# Substitutions in a minibinder against a Planctomycetales STAS domain

Target, a STAS domain-containing protein from a Planctomycetales bacterium: MKRRNVLDIDLLDDAIFVTPKQNIGSLMDLELRDACAELNKVVDDNQVRYAIVDLAHLNYFGSSVLDWMISLWKHVKLQNGGLALCNVSPVGMEILQTSNLDSRWTIAGTRAEALAKLRENEPADSE

Starting binder, 76 residues: NEEIIEELISMVEELFKEASKIIYQIKERGEASEEEIRRIRSLIKDIKIIIAMLVKKGVDTSVYRQKLREIEDFLN

This is the structural model for those sequences.
Amino acid sequence: MKRRNVLDIDLLDDAIFVTPKQNIGSLMDLELRDACAELNKVVDDNQVRYAIVDLAHLNYFGSSVLDWMISLWKHVKLQNGGLALCNVSPVGMEILQTSNLDSRWTIAGTRAEALAKLRENEPADSE
Amino acid sequence: NEEIIEELISMVEELFKEASKIIYQIKERGEASEEEIRRIRSLIKDIKIIIAMLVKKGVDTSVYRQKLREIEDFLN
């Protein structure tokens, strides 16, 4: 099996920017699970608080991608952080609304805007 | 809104094409791997979501529901 790089990852301080590539929707379930496990390890090892998922390359994302984003969200919540999305397509927004996730996650137009919104919502219990 | 419907139709057709390809490969080999079965189940879940979205938008999905039943029957 050829190894494929399906996520672009950029770590900055306590934030991670994750950009799924165009080919992620054609992956067999095992390949997606391996990529997600590697990402979760980076999050845990670097105590990442904020995850920004940039959906610029995906017109559509299925249940496997949703499940991955939920897992990532749970990981960063353990650090009193959160998950935000940016560059969400109109179809992507419909998927989030149908799944009742559009009210649970921050959605912004850009990566920088997404991170800024997450930082504004710092949990009070960190004091 | 017509652009969203066109995209949903294109997507559901791509999902059916992938499911058909996997099913063809399984039939050719005479057995299914665990990964292929999980992929088909994931495709079924995604197709159901897209059909629900199309129904909410007033699109006739009868052809897609019949194709979905054929895939589900294959797994039984």

The site spanned three parts of the target: residues 25–30, a loop and helix running from Asn59 to Asp67, and a helical face from Pro90 to Thr98. The binder's second helix reached all three, while its first helix lay against the target's Asn59, Tyr60, Pro90 and Val91.

All structures and outcomes here were computed, and none was checked by experiment. Each candidate was compared with the working design, the best up to that point. Substitutions always refer to the binder.

## Met11→Ile + Arg38→Ser + Lys45→Arg

Scoring of Met11→Ile + Arg38→Ser + Lys45→Arg placed the candidate above the starting binder in predicted binding, and it became the working design. Arg45 kept lysine's packing against target Ser63 and added a salt bridge to Asp67. Ser38 gave up a salt bridge to target Asp29 but removed a positive charge near target Arg33. Ile11 held only Tyr60 of methionine's three target partners, and binder Glu35 lost its hydrogen bonds to the target backbone. The gain could not be assigned to one substitution.

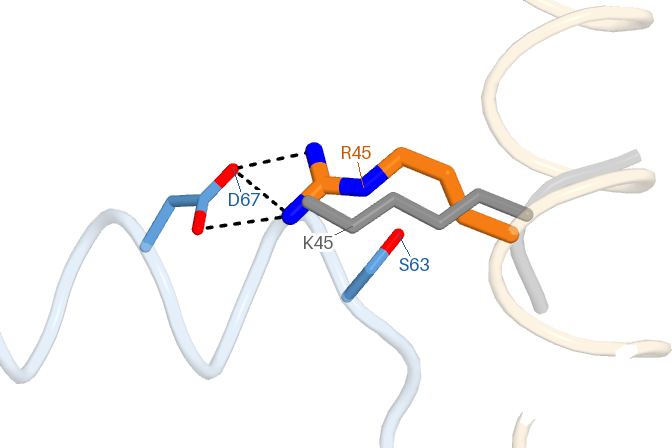
Lys45→Arg beside target Ser63 and Asp67, with the old side chain gray, the new one orange and target residues blue. These views use one predicted model apiece and draw its polar contacts as dashes; the text goes by what most predictions agree on, which may be fewer bonds.

## Glu35→Pro + Asp46→Pro + Met53→Phe

Following Glu35→Pro + Asp46→Pro + Met53→Phe, the binder was predicted to bind far more weakly, and its placement became uncertain. Asp46 had hydrogen-bonded to target Tyr60 and Ser63. Proline cannot make those side-chain bonds and tends to distort helices, so two prolines in the second helix were plausible liabilities, as was the bulkier Phe53.

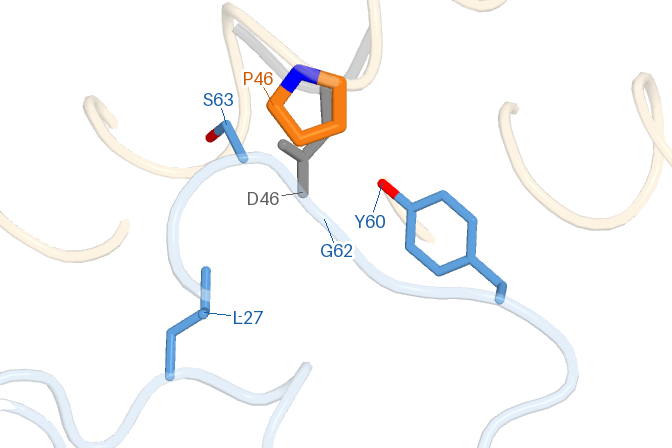
Asp46→Pro laid onto the earlier pose, near target Tyr60, Gly62 and Ser63.

## Arg39→Tyr

For the Arg39→Tyr variant, expected binding was on par with the working design's, which was retained. Tyrosine preserved the hydrogen bond to the backbone of target Ser26, while packing shifted from Ser26 and Leu27 to Met28. A positive charge seemed unnecessary here.

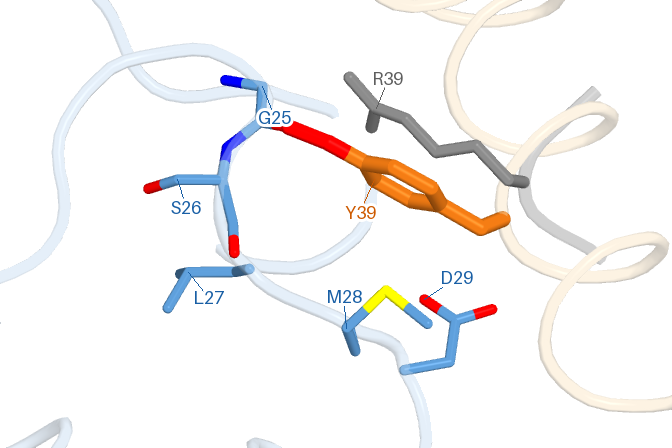
Arg39→Tyr beside target Ser26, Leu27 and Met28.

## Ile11→Glu + Leu15→Phe + Asp46→Tyr

Scoring of Ile11→Glu + Leu15→Phe + Asp46→Tyr put predicted binding far below the working design's, with no reliable docking geometry. All three original residues had touched target Tyr60, Leu15 only lightly. Putting a charge and two large rings around that tyrosine may have disrupted both packing and hydrogen bonding.

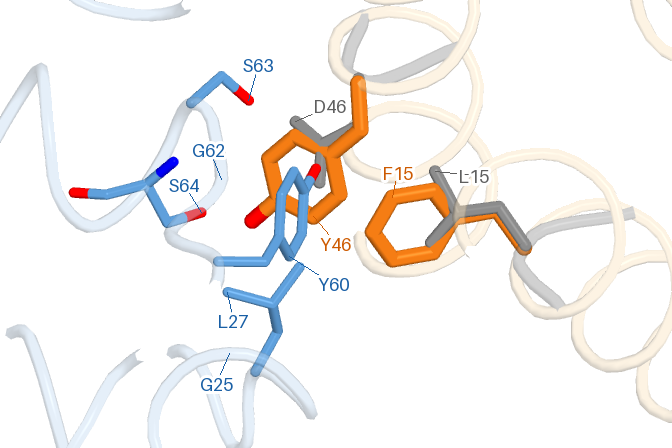
Asp46→Tyr and Leu15→Phe laid onto the earlier pose, near target Tyr60, Gly62 and Ser63.

## Glu35→Gln + Ala52→Glu + Met53→Phe

Following Glu35→Gln + Ala52→Glu + Met53→Phe, modelled binding was weaker, and the complex was too uncertain for contacts to be read. Met53 had packed against target Glu94, Ile95 and Thr98, with Ala52 grazing Thr98. A rigid ring may have fitted poorly there, and Glu52 may have been repelled by target Glu94.

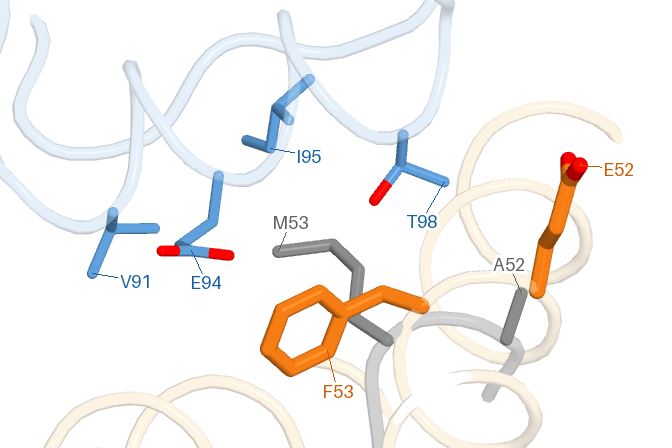
Met53→Phe and Ala52→Glu near target Val91, Glu94, Ile95 and Thr98.

## Leu8→Gln + Ile11→Phe + Leu15→Tyr

For the Leu8→Gln + Ile11→Phe + Leu15→Tyr variant, expected binding was far weaker, and no dependable pose emerged. These first-helix positions had offered aliphatic side chains to target Val91 and Tyr60. Two aromatics might have crowded Tyr60, while polar Gln8 might have loosened the binder's own packing.

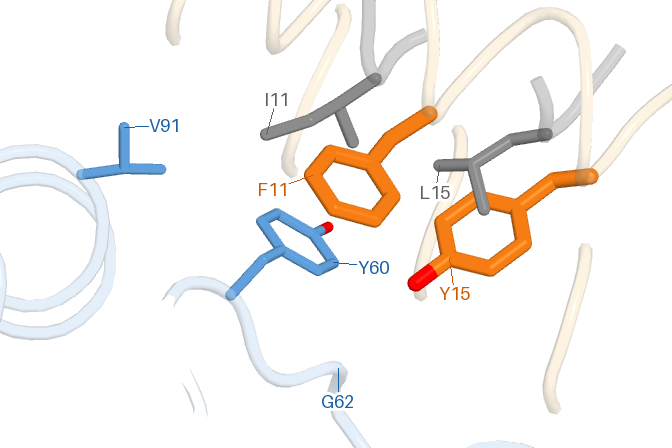
Ile11→Phe and Leu15→Tyr near target Tyr60, Gly62 and Val91.

## Arg39→Met

Scoring of Arg39→Met left predicted binding level with the working design's, so Arg39 stayed. Methionine lost the hydrogen bond to target Ser26 and only brushed Ser26 and Leu27. Together with the tyrosine result, this suggested that position 39 contributed little.

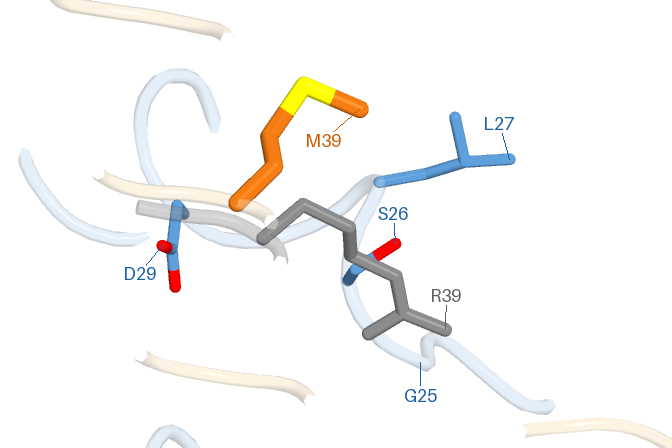
Arg39→Met beside target Gly25, Ser26 and Leu27.

## Met53→Ile

Following Met53→Ile, the binder was predicted to bind far more strongly, and this became the working design. Isoleucine packed against the same target residues, Glu94, Ile95 and Thr98, and binder Lys57 gained packing against Glu94. With the partners unchanged, shape was the likely explanation: a compact, branched hydrophobic side chain may sit more snugly on this helix and has less flexibility to lose than methionine.

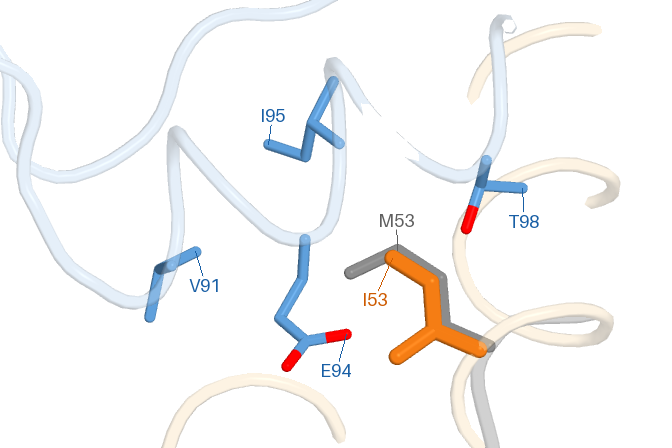
Met53→Ile against target Glu94, Ile95 and Thr98.

## Glu14→Gly + Ile37→Val + Arg45→Lys

For the Glu14→Gly + Ile37→Val + Arg45→Lys variant, expected binding matched the working design's, and nothing was carried forward. Positions 14 and 37 had no persistent target contact before or after. Lys45 still packed against target Ser63 but lost the bridge to Asp67, suggesting that this bridge was dispensable.

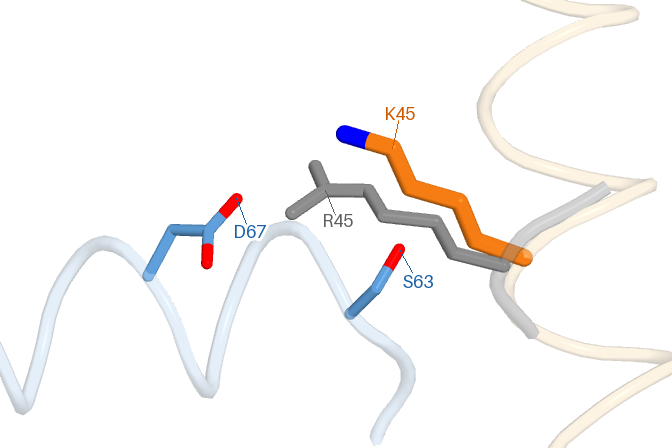
Arg45→Lys beside target Ser63 and Asp67.

## Ile11→Val + Ser38→Ile + Asp46→Tyr

Scoring of Ile11→Val + Ser38→Ile + Asp46→Tyr placed predicted binding far below the working design's, without a trustworthy pose. Val11 offered less bulk to target Tyr60, and Ile38 could not reproduce serine's hydrogen bond to target Asp29. Tyr46 replaced a small carboxylate that had nestled by target Gly62 and bonded to Ser63 and Tyr60. Its recurrence in a large loss cast suspicion on it, although it was never isolated.

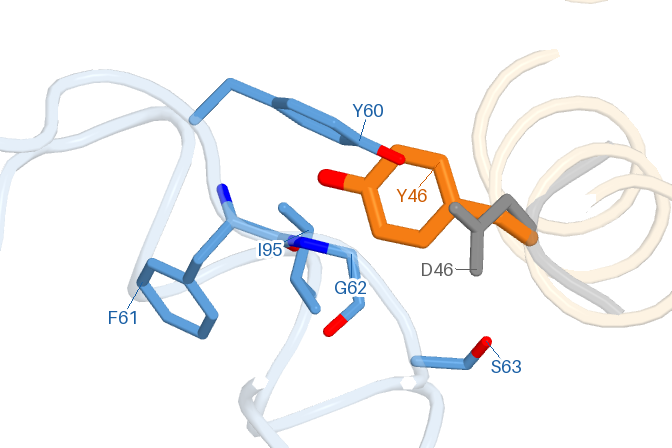
Asp46→Tyr laid onto the earlier pose, near target Tyr60, Gly62 and Ser63.

## Glu7→Asn + Arg45→Asn + Ile53→Thr

Following Glu7→Asn + Arg45→Asn + Ile53→Thr, modelled binding was weaker. Asn7 kept target Val91 but lost the hydrogen bond to Asn59, and Asn45 lost target Asp67 and most contact with Ser63. Thr53 hydrogen-bonded to target Thr98 but no longer packed against Ile95, which binder Ile50 now touched. Binder Ser38 also lost its bond to target Asp29. The shorter side chains apparently gave up more than the new contacts returned.

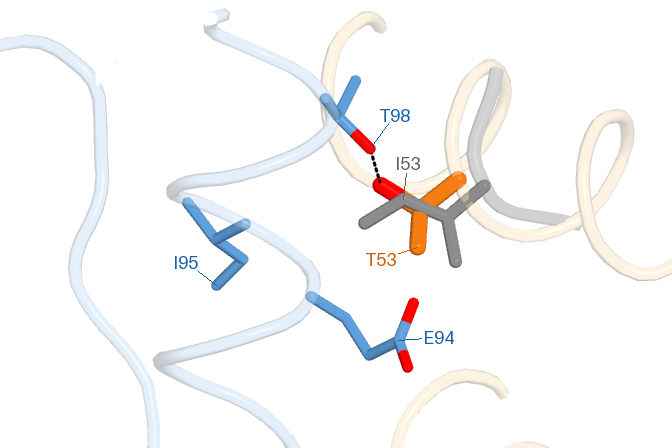
Ile53→Thr beside target Glu94, Ile95 and Thr98.

## Glu35→Ala

For the Glu35→Ala variant, expected binding was about the same, and the working design stood. Packing against target Met28 dwindled to a slight touch, so this peripheral glutamate seemed to add little.

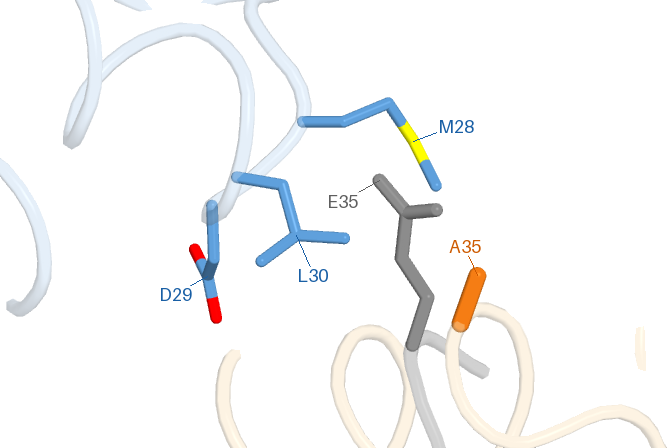
Glu35→Ala near target Met28, Asp29 and Leu30.

## Glu7→Leu + Leu8→Arg + Lys56→Val

Scoring of Glu7→Leu + Leu8→Arg + Lys56→Val put predicted binding far below the working design's, and the binder's position was unresolved. Leu7 could not make glutamate's hydrogen bond to target Asn59, and Arg8 introduced a charge near hydrophobic target Val91. Either could have mattered. Lys56 had only skimmed target Gln97 and Thr98.

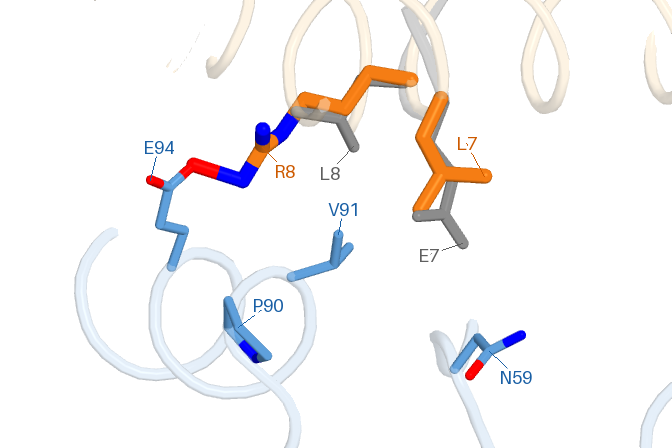
Leu8→Arg and Glu7→Leu near target Asn59, Pro90 and Val91.

## Leu15→Ala + Glu35→Gln + Lys67→Gln

Following Leu15→Ala + Glu35→Gln + Lys67→Gln, predicted binding was essentially unchanged, and the candidate was set aside. Ala15 lost a faint contact with target Tyr60, Gln35 only grazed target Met28 and Leu30, and binder position 67, on the third helix, had no steady partner. Binder Ile4 gained packing against target Val91 without evident benefit.

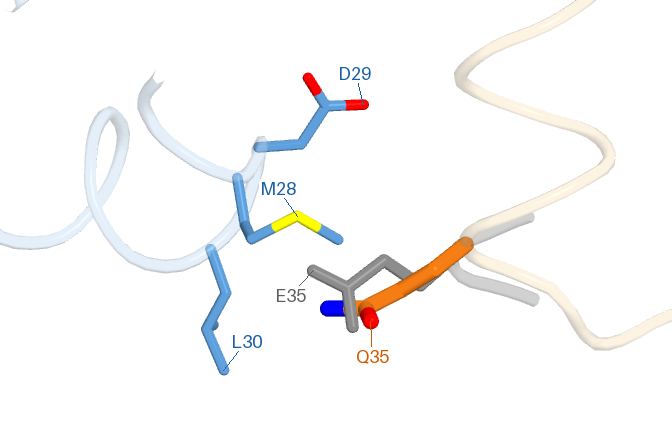
Glu35→Gln near target Met28, Asp29 and Leu30.

## Ile4→Leu + Ile49→Val + Ala52→Val

For the Ile4→Leu + Ile49→Val + Ala52→Val variant, expected binding was on par with the working design's, which was kept. Leu4 extended packing from target Pro90 to Val91 and Glu94, and both valines packed against target Thr98. Binder Ile11 gained target Val91, while binder Ser38 lost its bond to target Asp29. The extra packing brought no net predicted gain.

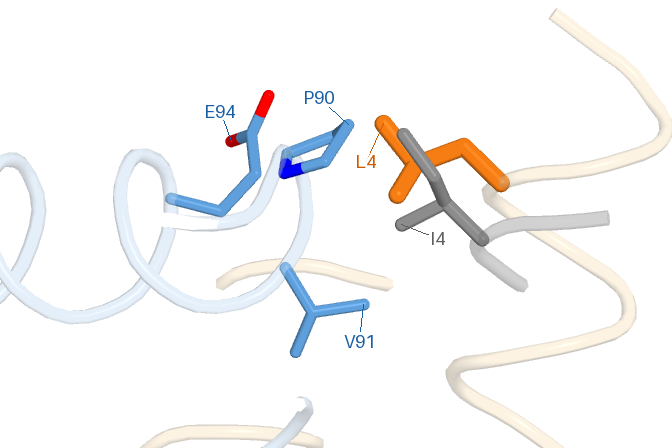
Ile4→Leu against target Pro90, Val91 and Glu94.

## Ile4→Leu + Glu35→Gln + Ser42→Thr

Scoring of Ile4→Leu + Glu35→Gln + Ser42→Thr placed predicted binding above the working design's, and the candidate replaced it. Leu4 again spread across target Pro90, Val91 and Glu94. Gln35 traded packing on target Met28 for a light touch on Leu30 and removed a negative charge near Asp29. Thr42 lost a backbone hydrogen bond to target Ser63, only brushing Asp29, Ser63 and Ser64. Leu4 and Gln35 had each appeared in neutral candidates, so the contacts did not settle whether Thr42 or the combination helped.

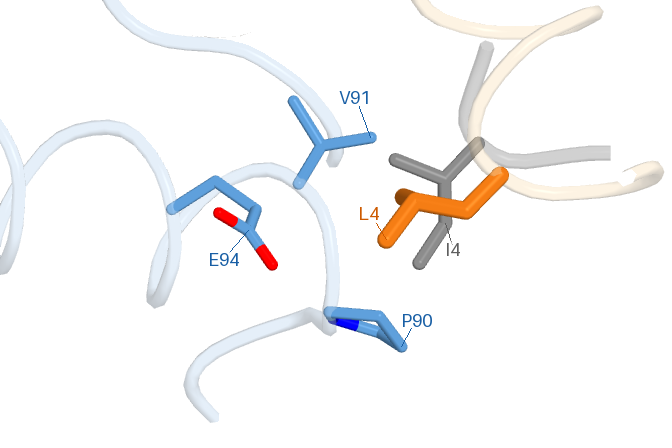
Ile4→Leu beside target Pro90, Val91 and Glu94.

## Ile53→Tyr

Following Ile53→Tyr, the binder was predicted to bind far more weakly, with no credible pose, so Ile53 stayed. Isoleucine had fitted against target Glu94, Ile95 and Thr98. The large phenolic ring probably could not, consistent with the losses in both Phe53 candidates.

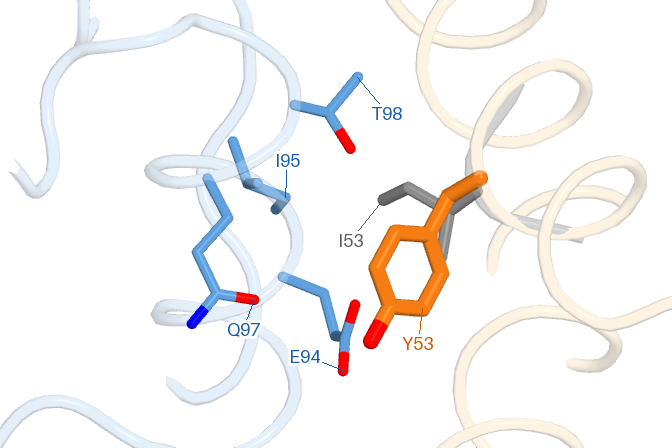
Ile53→Tyr laid onto the earlier pose, near target Glu94, Ile95 and Thr98.

## What the target wants from a binder

The best design carried Ile4→Leu + Met11→Ile + Glu35→Gln + Arg38→Ser + Ser42→Thr + Lys45→Arg + Met53→Ile. It had a confidently modelled interface and far better predicted binding than the starting binder.

Final sequence: NEELIEELISIVEELFKEASKIIYQIKERGEASEQEISRIRTLIRDIKIIIAILVKKGVDTSVYRQKLREIEDFLN

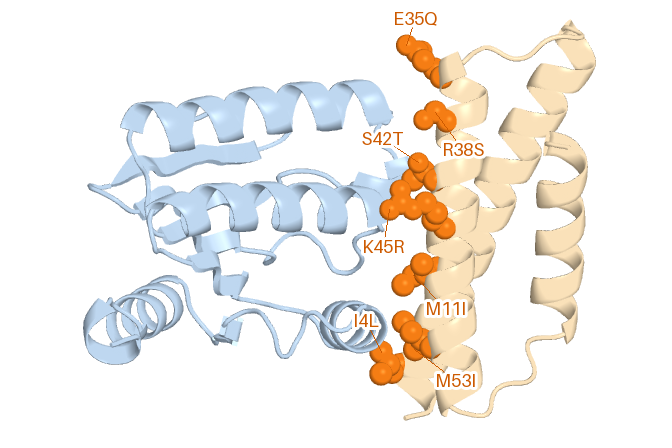
The final complex, with the target pale blue, the binder pale orange and side chains that differ from the start as orange spheres.

The predictions most clearly favored a compact hydrophobic residue at binder position 53, with isoleucine against target Glu94, Ile95 and Thr98. Around it, the preferred design had aliphatic side chains: Leu4 on target Pro90 and Val91, Ile11 and Ile50 on target Tyr60, and Ile49 on target Ile95.

The predictions also favored keeping binder Asp46 against target Gly62 and Ser63, and binder Glu7 bonded to target Asn59, though both were changed only alongside other positions. Binder Lys57 paired with target Glu94, and Ser38 with target Asp29. At binder position 45, a long basic side chain suited target Ser63, with lysine apparently serving about as well as arginine. Binder positions 35 and 39 tolerated varied chemistry.

The predictions argued against aromatics at position 53 and, on the less direct evidence of combined substitutions, against large rings crowding target Tyr60, polar or charged replacements for binder Leu8, and prolines in the second helix.